Client: How does a binder grip a surface where hydrophobic side chains sit among polar groups and loop backbone that need hydrogen-bond partners? The target is a lipocalin-like domain-containing protein from Flavobacterium.

Its sequence: MKKLGILLMLILSMVSCSNDKDEKNTAVDYYGTWQLTVMNRNKNPAANSISVLEWQEAYILTPNGTFSKIRVKDGKTTKESGTFVMNKTLEQTQFELTYATQNEIIGSCNSNLKENLYIIHSVGKLFSTWGNCDGPLLTYERMIY

The starting minibinder, 82 residues long: QALEPWEAARADVRARRRASIEDYERRFRELDAAGARETPEGRRERHRLFLEYRNMLYRFAMNFVLQDLFEEDAREAIRAAQ

Predicted starting complex, target first:
């Protein structure tokens, strides 16, 4: 009994590499508001350059599998919405967003109402895949209220 | 009553924005006092600081847009429940 309990605690420590966290608060909390903080059209920006935001933008990801995207550009606010699914690996959380309707703020080179985002867990930031084609490199950070 | 958390969140964002503006204003004054406007290197550093400041203002502006949208959604949910 006591030796089995000690072995289980050691096994749990090994299996849960981040198990020093409180078990309920850190593993999957990627919901919330993600605000655009970096925009680069140059795919290899200089190390000390400051990005210049051409518009303001945020994603709101909710636990019920719905999202909103808000862009403010040239005094115009555009809000669009849809659903998303997540795929988690050890290194990344990937999101496939499906918009309800075709719109001007979908960040994708495809015309299929889809947008793909991902979080690199070690960085803790959200990235657009639009920069993999003709779009800018876009990075979002979680808003702290 | 249901809107009290929204009012507090908005006041907090306003306070953080005000503090950030004051910090940037201080940093501009320090650059200018050090003669930044007098040299090409200083003017580049001042311009870099301006871009950081503008990006900060953009992020706070988005915060207010989002709070307005959240507040309206909360008000609608309360009305629908009545």

Consultant: It has to cover the greasy patches without stranding polar groups away from water. All structures and outcomes here are computed predictions, with no experimental check. Each variant is built on and compared with the best design so far, the reference, and every swap is in the binder.

Client: What does N55V do, in helix 2?

Consultant: Predicted affinity is lower. The binder's N55 hydrogen-bonds to the backbone of the target's S51, in a loop. Valine's side chain cannot make that bond, a plausible cause, though the variant has no reliable placement to inspect.

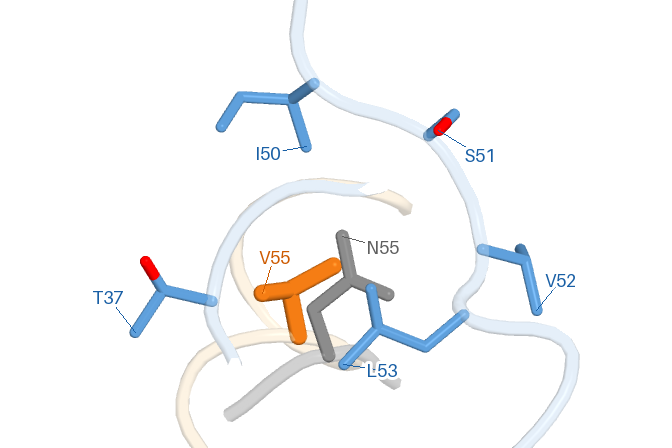
N55V beside target T37, I50, S51, V52 and L53, with the old side chain gray, the new one orange and target residues blue. Dashes in these pictures mark polar contacts in a single prediction; the text follows the consensus of the predictions, so the two can differ.

Client: And L51R, one turn earlier?

Consultant: The calculation disfavors it. Leucine rests against the target's I50 and V52, and with arginine the binder's position becomes uncertain. A charged group probably suits this hydrophobic patch poorly.

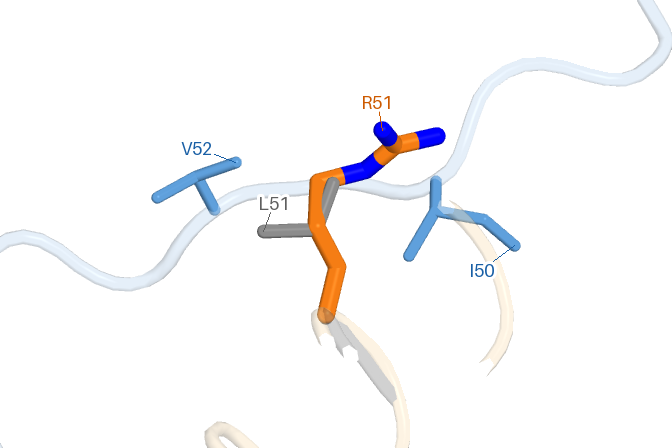
L51R laid onto the reference pose, with target I50 and V52.

Client: What about R54W together with R59S?

Consultant: That variant is less likely to bind, by the model. R54 hydrogen-bonds to the backbone of target L53, while R59 lies against target Q35 and T37 and bonds to Q35 through its own backbone. No dependable complex emerges, and neither swap can be blamed alone.

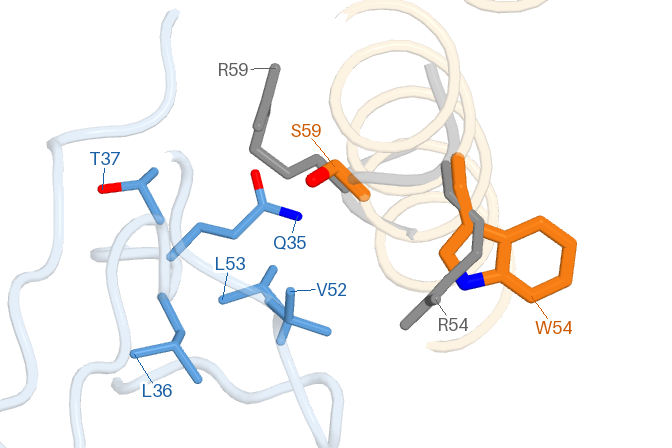
R54W and R59S laid onto the reference pose, with target Q35, L36, T37, V52 and L53.

Client: How does M62Q fare?

Consultant: The modelled interaction gets weaker. M62 reaches from helix 2 onto the target's strands, among Q35, Q56, E57, A58 and I70. Glutamine has a similar length, but its amide is presumably costlier to bury. The model cannot place this variant with confidence.

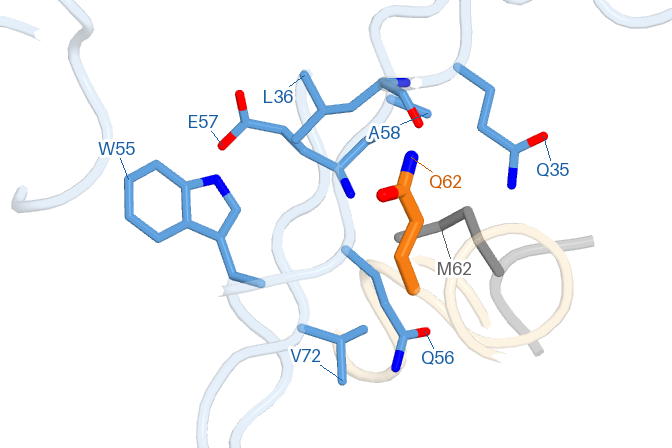
M62Q on the reference pose, with target Q35, L36, W55, Q56, E57, A58 and V72.

Client: And a small nonpolar residue there, M62A?

Consultant: It also lowers predicted affinity, again without a settled arrangement. Alanine is too short to span methionine's contacts. Together, the two swaps suggest that this spot needs both reach and hydrophobic character.

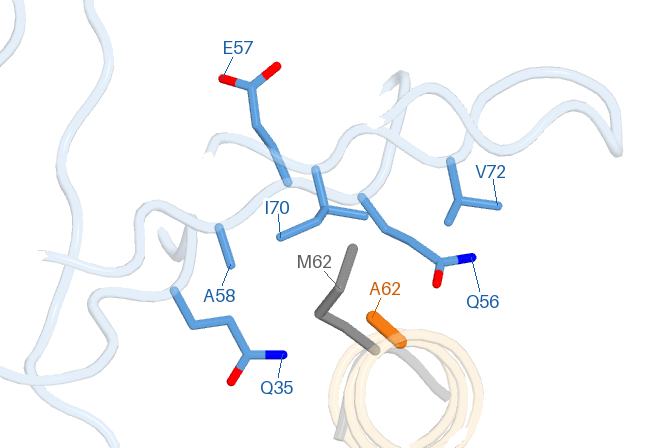
M62A on the reference pose, with target Q35, Q56, E57, A58, I70 and V72.

Client: What comes of pairing R48D with E52M?

Consultant: The pair is disfavored by the calculation, so the starting design remains the reference. R48 leans on the target's I50, which the binder's E52 only grazes. A short aspartate may give up that packing, but the docking is uncertain and the two effects cannot be separated.

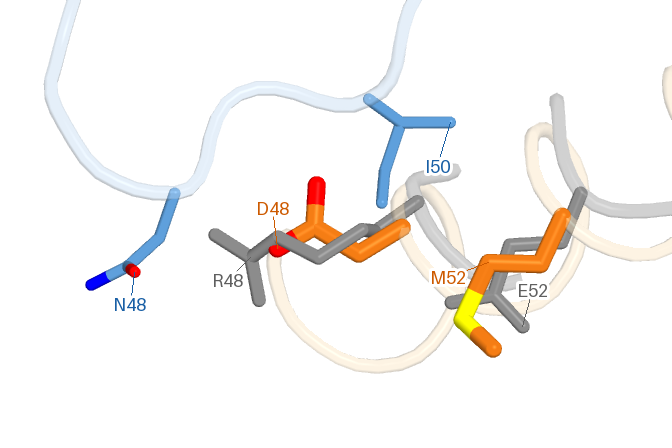
R48D and E52M near target N48 and I50.

Client: What about R59V alone?

Consultant: Predicted affinity is higher, and this becomes the reference. Valine keeps the backbone hydrogen bond to target Q35 and the contact with T37, but no longer packs against Q35. The binder shifts, and its N55 gains a bond to the backbone of target L53, while M62 loses target A58 and L66 loses target I70. A compact side chain may let the helix settle better against the loop.

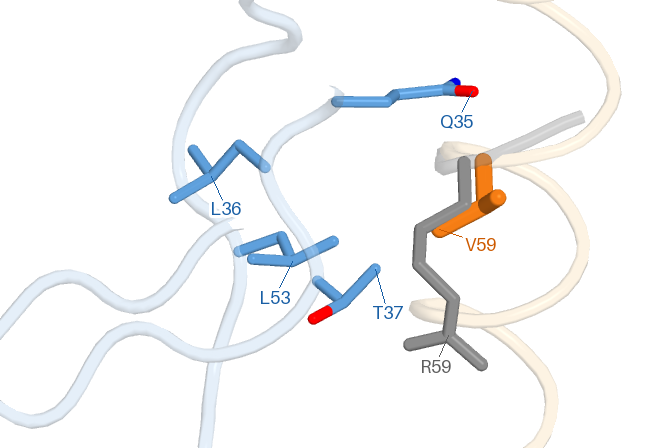
R59V with the old binder laid onto the new pose, beside target Q35, L36, T37 and L53.

Client: Suppose P5F in helix 1 comes with Y58L in helix 2?

Consultant: The modelled interaction gets much stronger, and both swaps carry forward. Like tyrosine, L58 sits against target L53 and Q56 and makes a backbone hydrogen bond to Q56. Position 5 has no steady target contact before or after, and the binder's F70 gains target T33. Leucine might fit more neatly, or removing proline might steady helix 1, but the contacts do not reveal which swap matters.

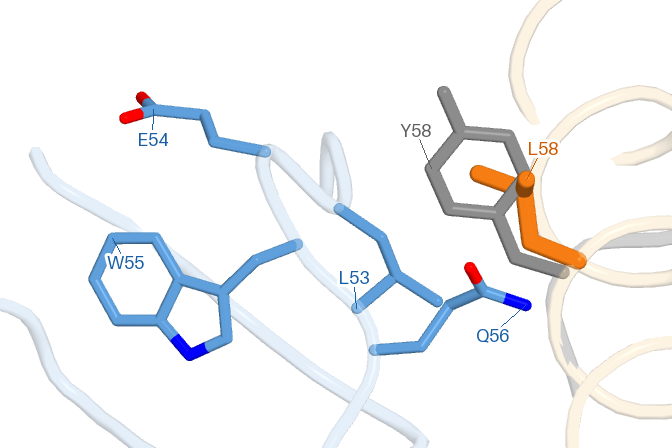
Y58L beside target L53, E54, W55 and Q56.

Client: What happens with L58G?

Consultant: Binding is less likely, by the model. Glycine only brushes target Q56 and leaves L53 behind. The binder's R54 trades its bond to the L53 backbone for contact with target V52, and L66 loses target M143. Leucine's bulk probably supports the neighboring contacts, and glycine may also loosen the helix.

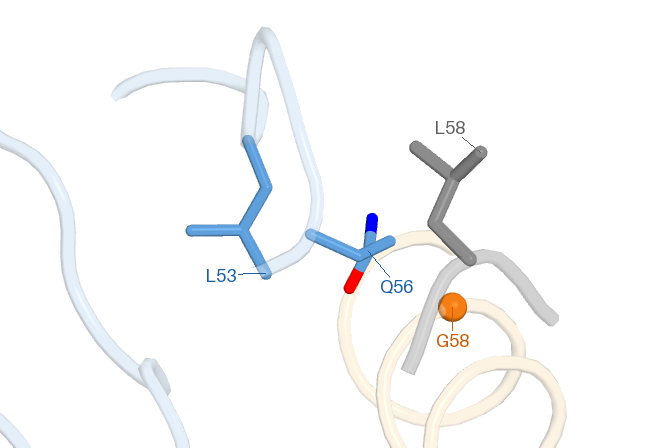
L58G beside target L53 and Q56.

Client: And Q67V, further along helix 2?

Consultant: Predicted affinity drops. Glutamine hardly reaches target Y145, and valine has no steady partner. However, the binder's L58, L66 and F70 lose their packing against target Q56, M143 and T33, respectively. The effect looks indirect, perhaps a change in how the helix sits.

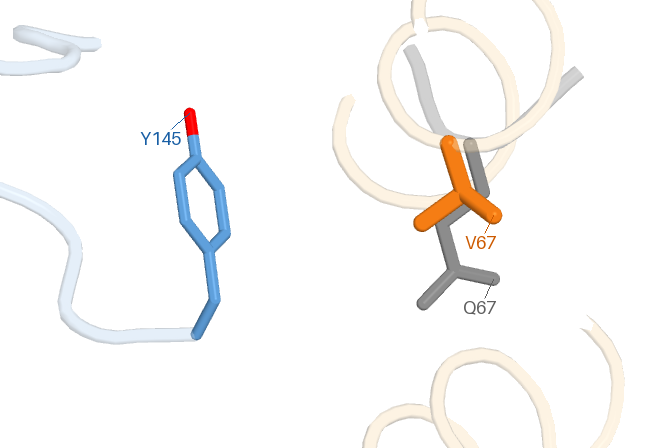
Q67V near target Y145.

Client: How does V59L compare?

Consultant: It is strongly disfavored by the calculation. Leucine keeps valine's contacts and adds packing against target Q35, as arginine had. Meanwhile N55 loses its bond to target L53, and F70 loses target T33. The extra length may prop the helix away from better contacts.

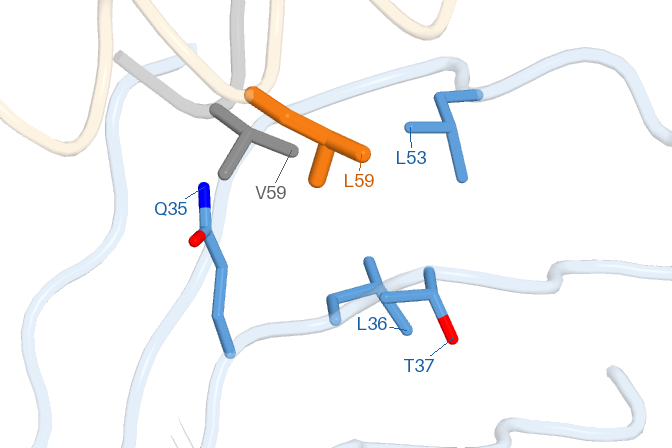
V59L beside target Q35, L36, T37 and L53.

Client: What about R54I with N63M?

Consultant: The model makes this variant far less likely to bind and finds no trustworthy placement. In the reference, R54 bonds to the backbone of target L53, and N63 touches target M143. Isoleucine's side chain cannot supply that bond, but either swap could be responsible.

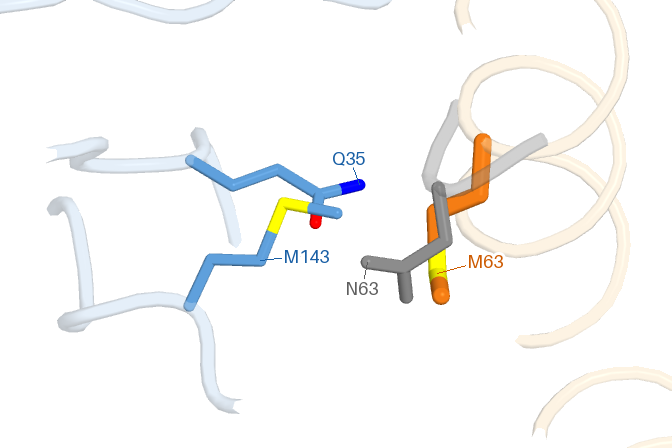
N63M laid onto the reference pose, with target Q35 and M143.

Client: And M62Y combined with D73A?

Consultant: Predicted affinity is much lower. M62 nestles among target Q35, Q56, E57, I70 and V72, whereas D73 only skims target K79. A rigid ring may not fit where flexible methionine does, although the second swap and an unresolved binding geometry leave that tentative.

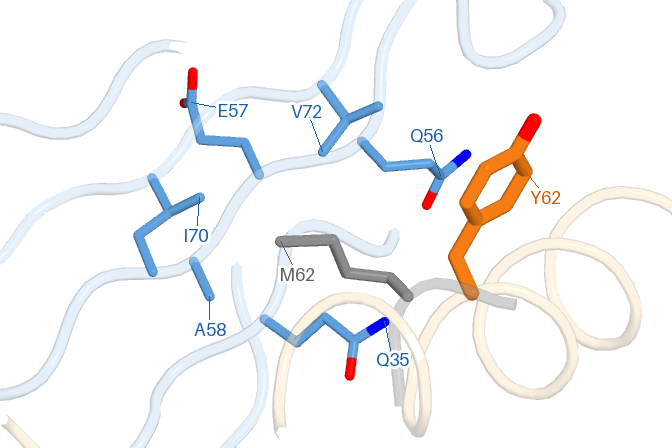
M62Y among target Q35, Q56, E57, A58, I70 and V72.

Client: What does reversing a charge in helix 1, D12R, do?

Consultant: The calculation favors it, making it the new reference. Aspartate scarcely meets Y145, the target's last residue, while arginine lies against it and hydrogen-bonds to its backbone. The binder's W6 and A9 also gain Y145, and V13 gains target I144, though L69 loses target I70. A long, positive donor plausibly suits the chain's carboxylate end and brings helix 1 into the interface.

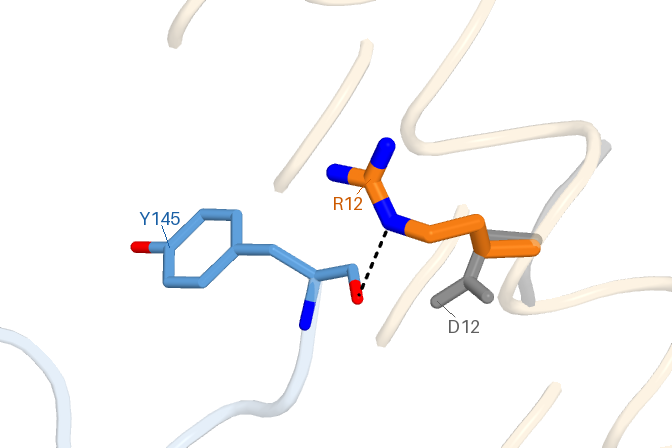
D12R with the old binder laid onto the new pose, beside target Y145.

Client: How about W6L on that helix?

Consultant: The modelled interaction weakens. Tryptophan rests on target Y145, but leucine finds no lasting contact, and V13 loses target I144. New contacts from L69 to target I70 and from F70 to Y145 apparently do not compensate. The broad ring probably helps hold the target's tail.

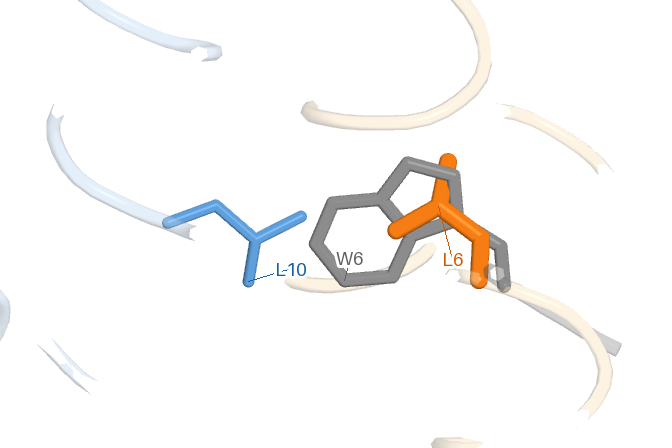
W6L with the old binder laid onto the new pose, and target L10 drawn.

Client: And next door, F5R?

Consultant: Predicted affinity falls sharply. Neither side chain steadily touches the target, yet W6 and A9 lose target Y145 and V13 loses target I144, while the binder's R16 picks up Y145. Phenylalanine may help position helix 1, though its own target contacts offer no explanation.

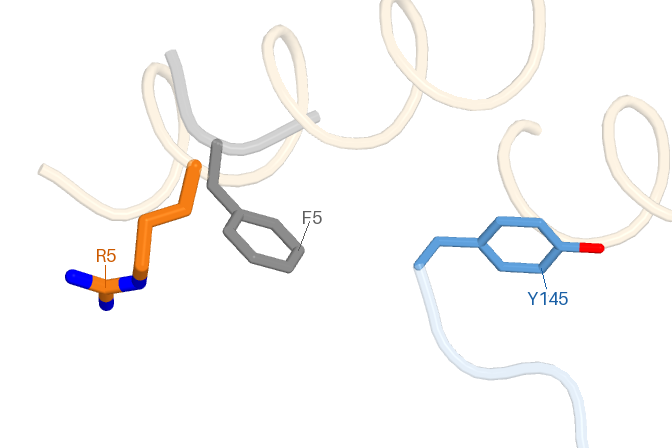
F5R shown with target Y145.

Client: What is the result of N63I?

Consultant: By the model, binding is far less likely. In this reference, N63 both touches target M143 and hydrogen-bonds to the backbone of target I144. Isoleucine lacks the amide and branches close to the helix. Either could hurt, but the complex is too uncertain to tell.

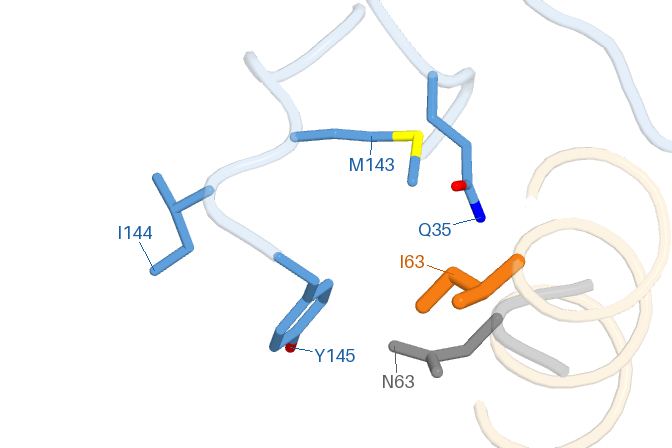
N63I near target Q35, M143, I144 and Y145.

Client: What about F5I?

Consultant: The calculation strongly disfavors it. Isoleucine just grazes target V15, outside the main site. W6 loses target Y145 and V13 loses target I144, although L69 regains target I70 and D73 forms a salt bridge with target K79. Arginine disrupts the same two helix 1 contacts, so phenylalanine's shape may matter beyond its hydrophobicity.

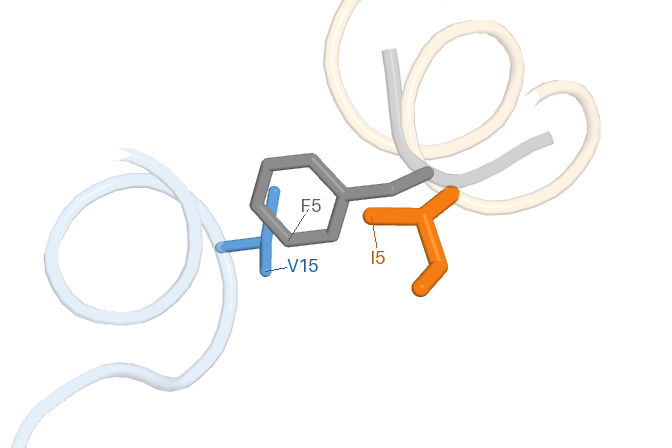
F5I with the old binder laid onto the new pose, and target V15 drawn.

Client: And V59Q?

Consultant: The modelled interaction gets much weaker. Glutamine keeps valine's contacts and adds packing against target Q35, but the binder shifts, and its W6, A9 and V13 lose contacts with the target's tail. Arginine, leucine and glutamine all press on Q35 and all trail valine, which points to size and shape more than polarity.

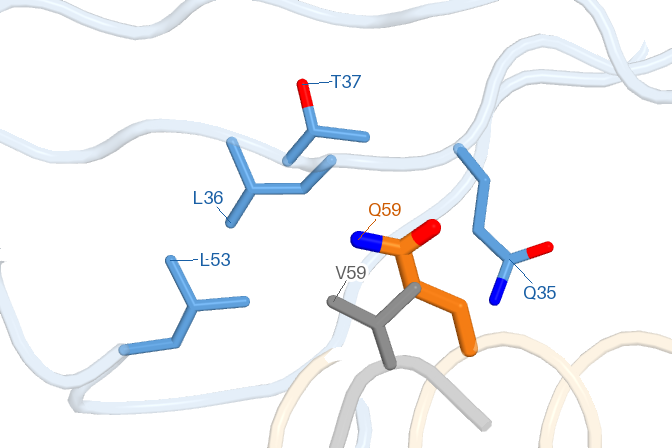
V59Q beside target Q35, L36, T37 and L53.

Client: Which design ranks highest overall?

Consultant: The one carrying P5F, D12R, Y58L and R59V. Its predicted affinity is far higher than the starting design's, and its interface is modelled with confidence.

Its sequence: QALEFWEAARARVRARRRASIEDYERRFRELDAAGARETPEGRRERHRLFLEYRNMLLVFAMNFVLQDLFEEDAREAIRAAQ

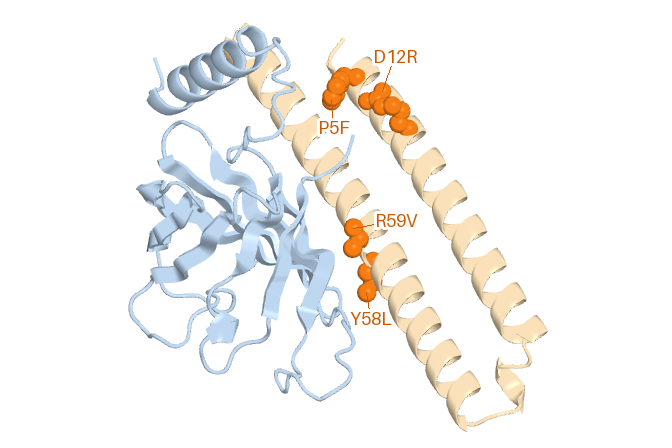
The whole final complex, with the target pale blue, the binder pale orange and the side chains that differ from the start as orange spheres.

Client: So what does this target want from a binder?

Consultant: The predictions favor a helix 2 with closely fitted nonpolar side chains: L51 against target I50, L58 against target L53 and Q56, compact V59 over target T37, and flexible M62 on the strands. L66 and F70 extend that face to target M143. They also favor hydrogen-bond donors facing the target's loop backbone, with R54 meeting L53, N55 meeting S51 and L53, and N63 meeting I144. On helix 1, they favor R12 and aromatic W6 against target Y145, with F5 apparently helping indirectly.

The calculations argue against arginine at binder position 51, glycine at 58, longer side chains at 59, a small or polar residue at 62, and valine at 67. They also disfavor giving up the rings at 5 and 6, or replacing either of the asparagines at 55 and 63 with a branched hydrophobic residue.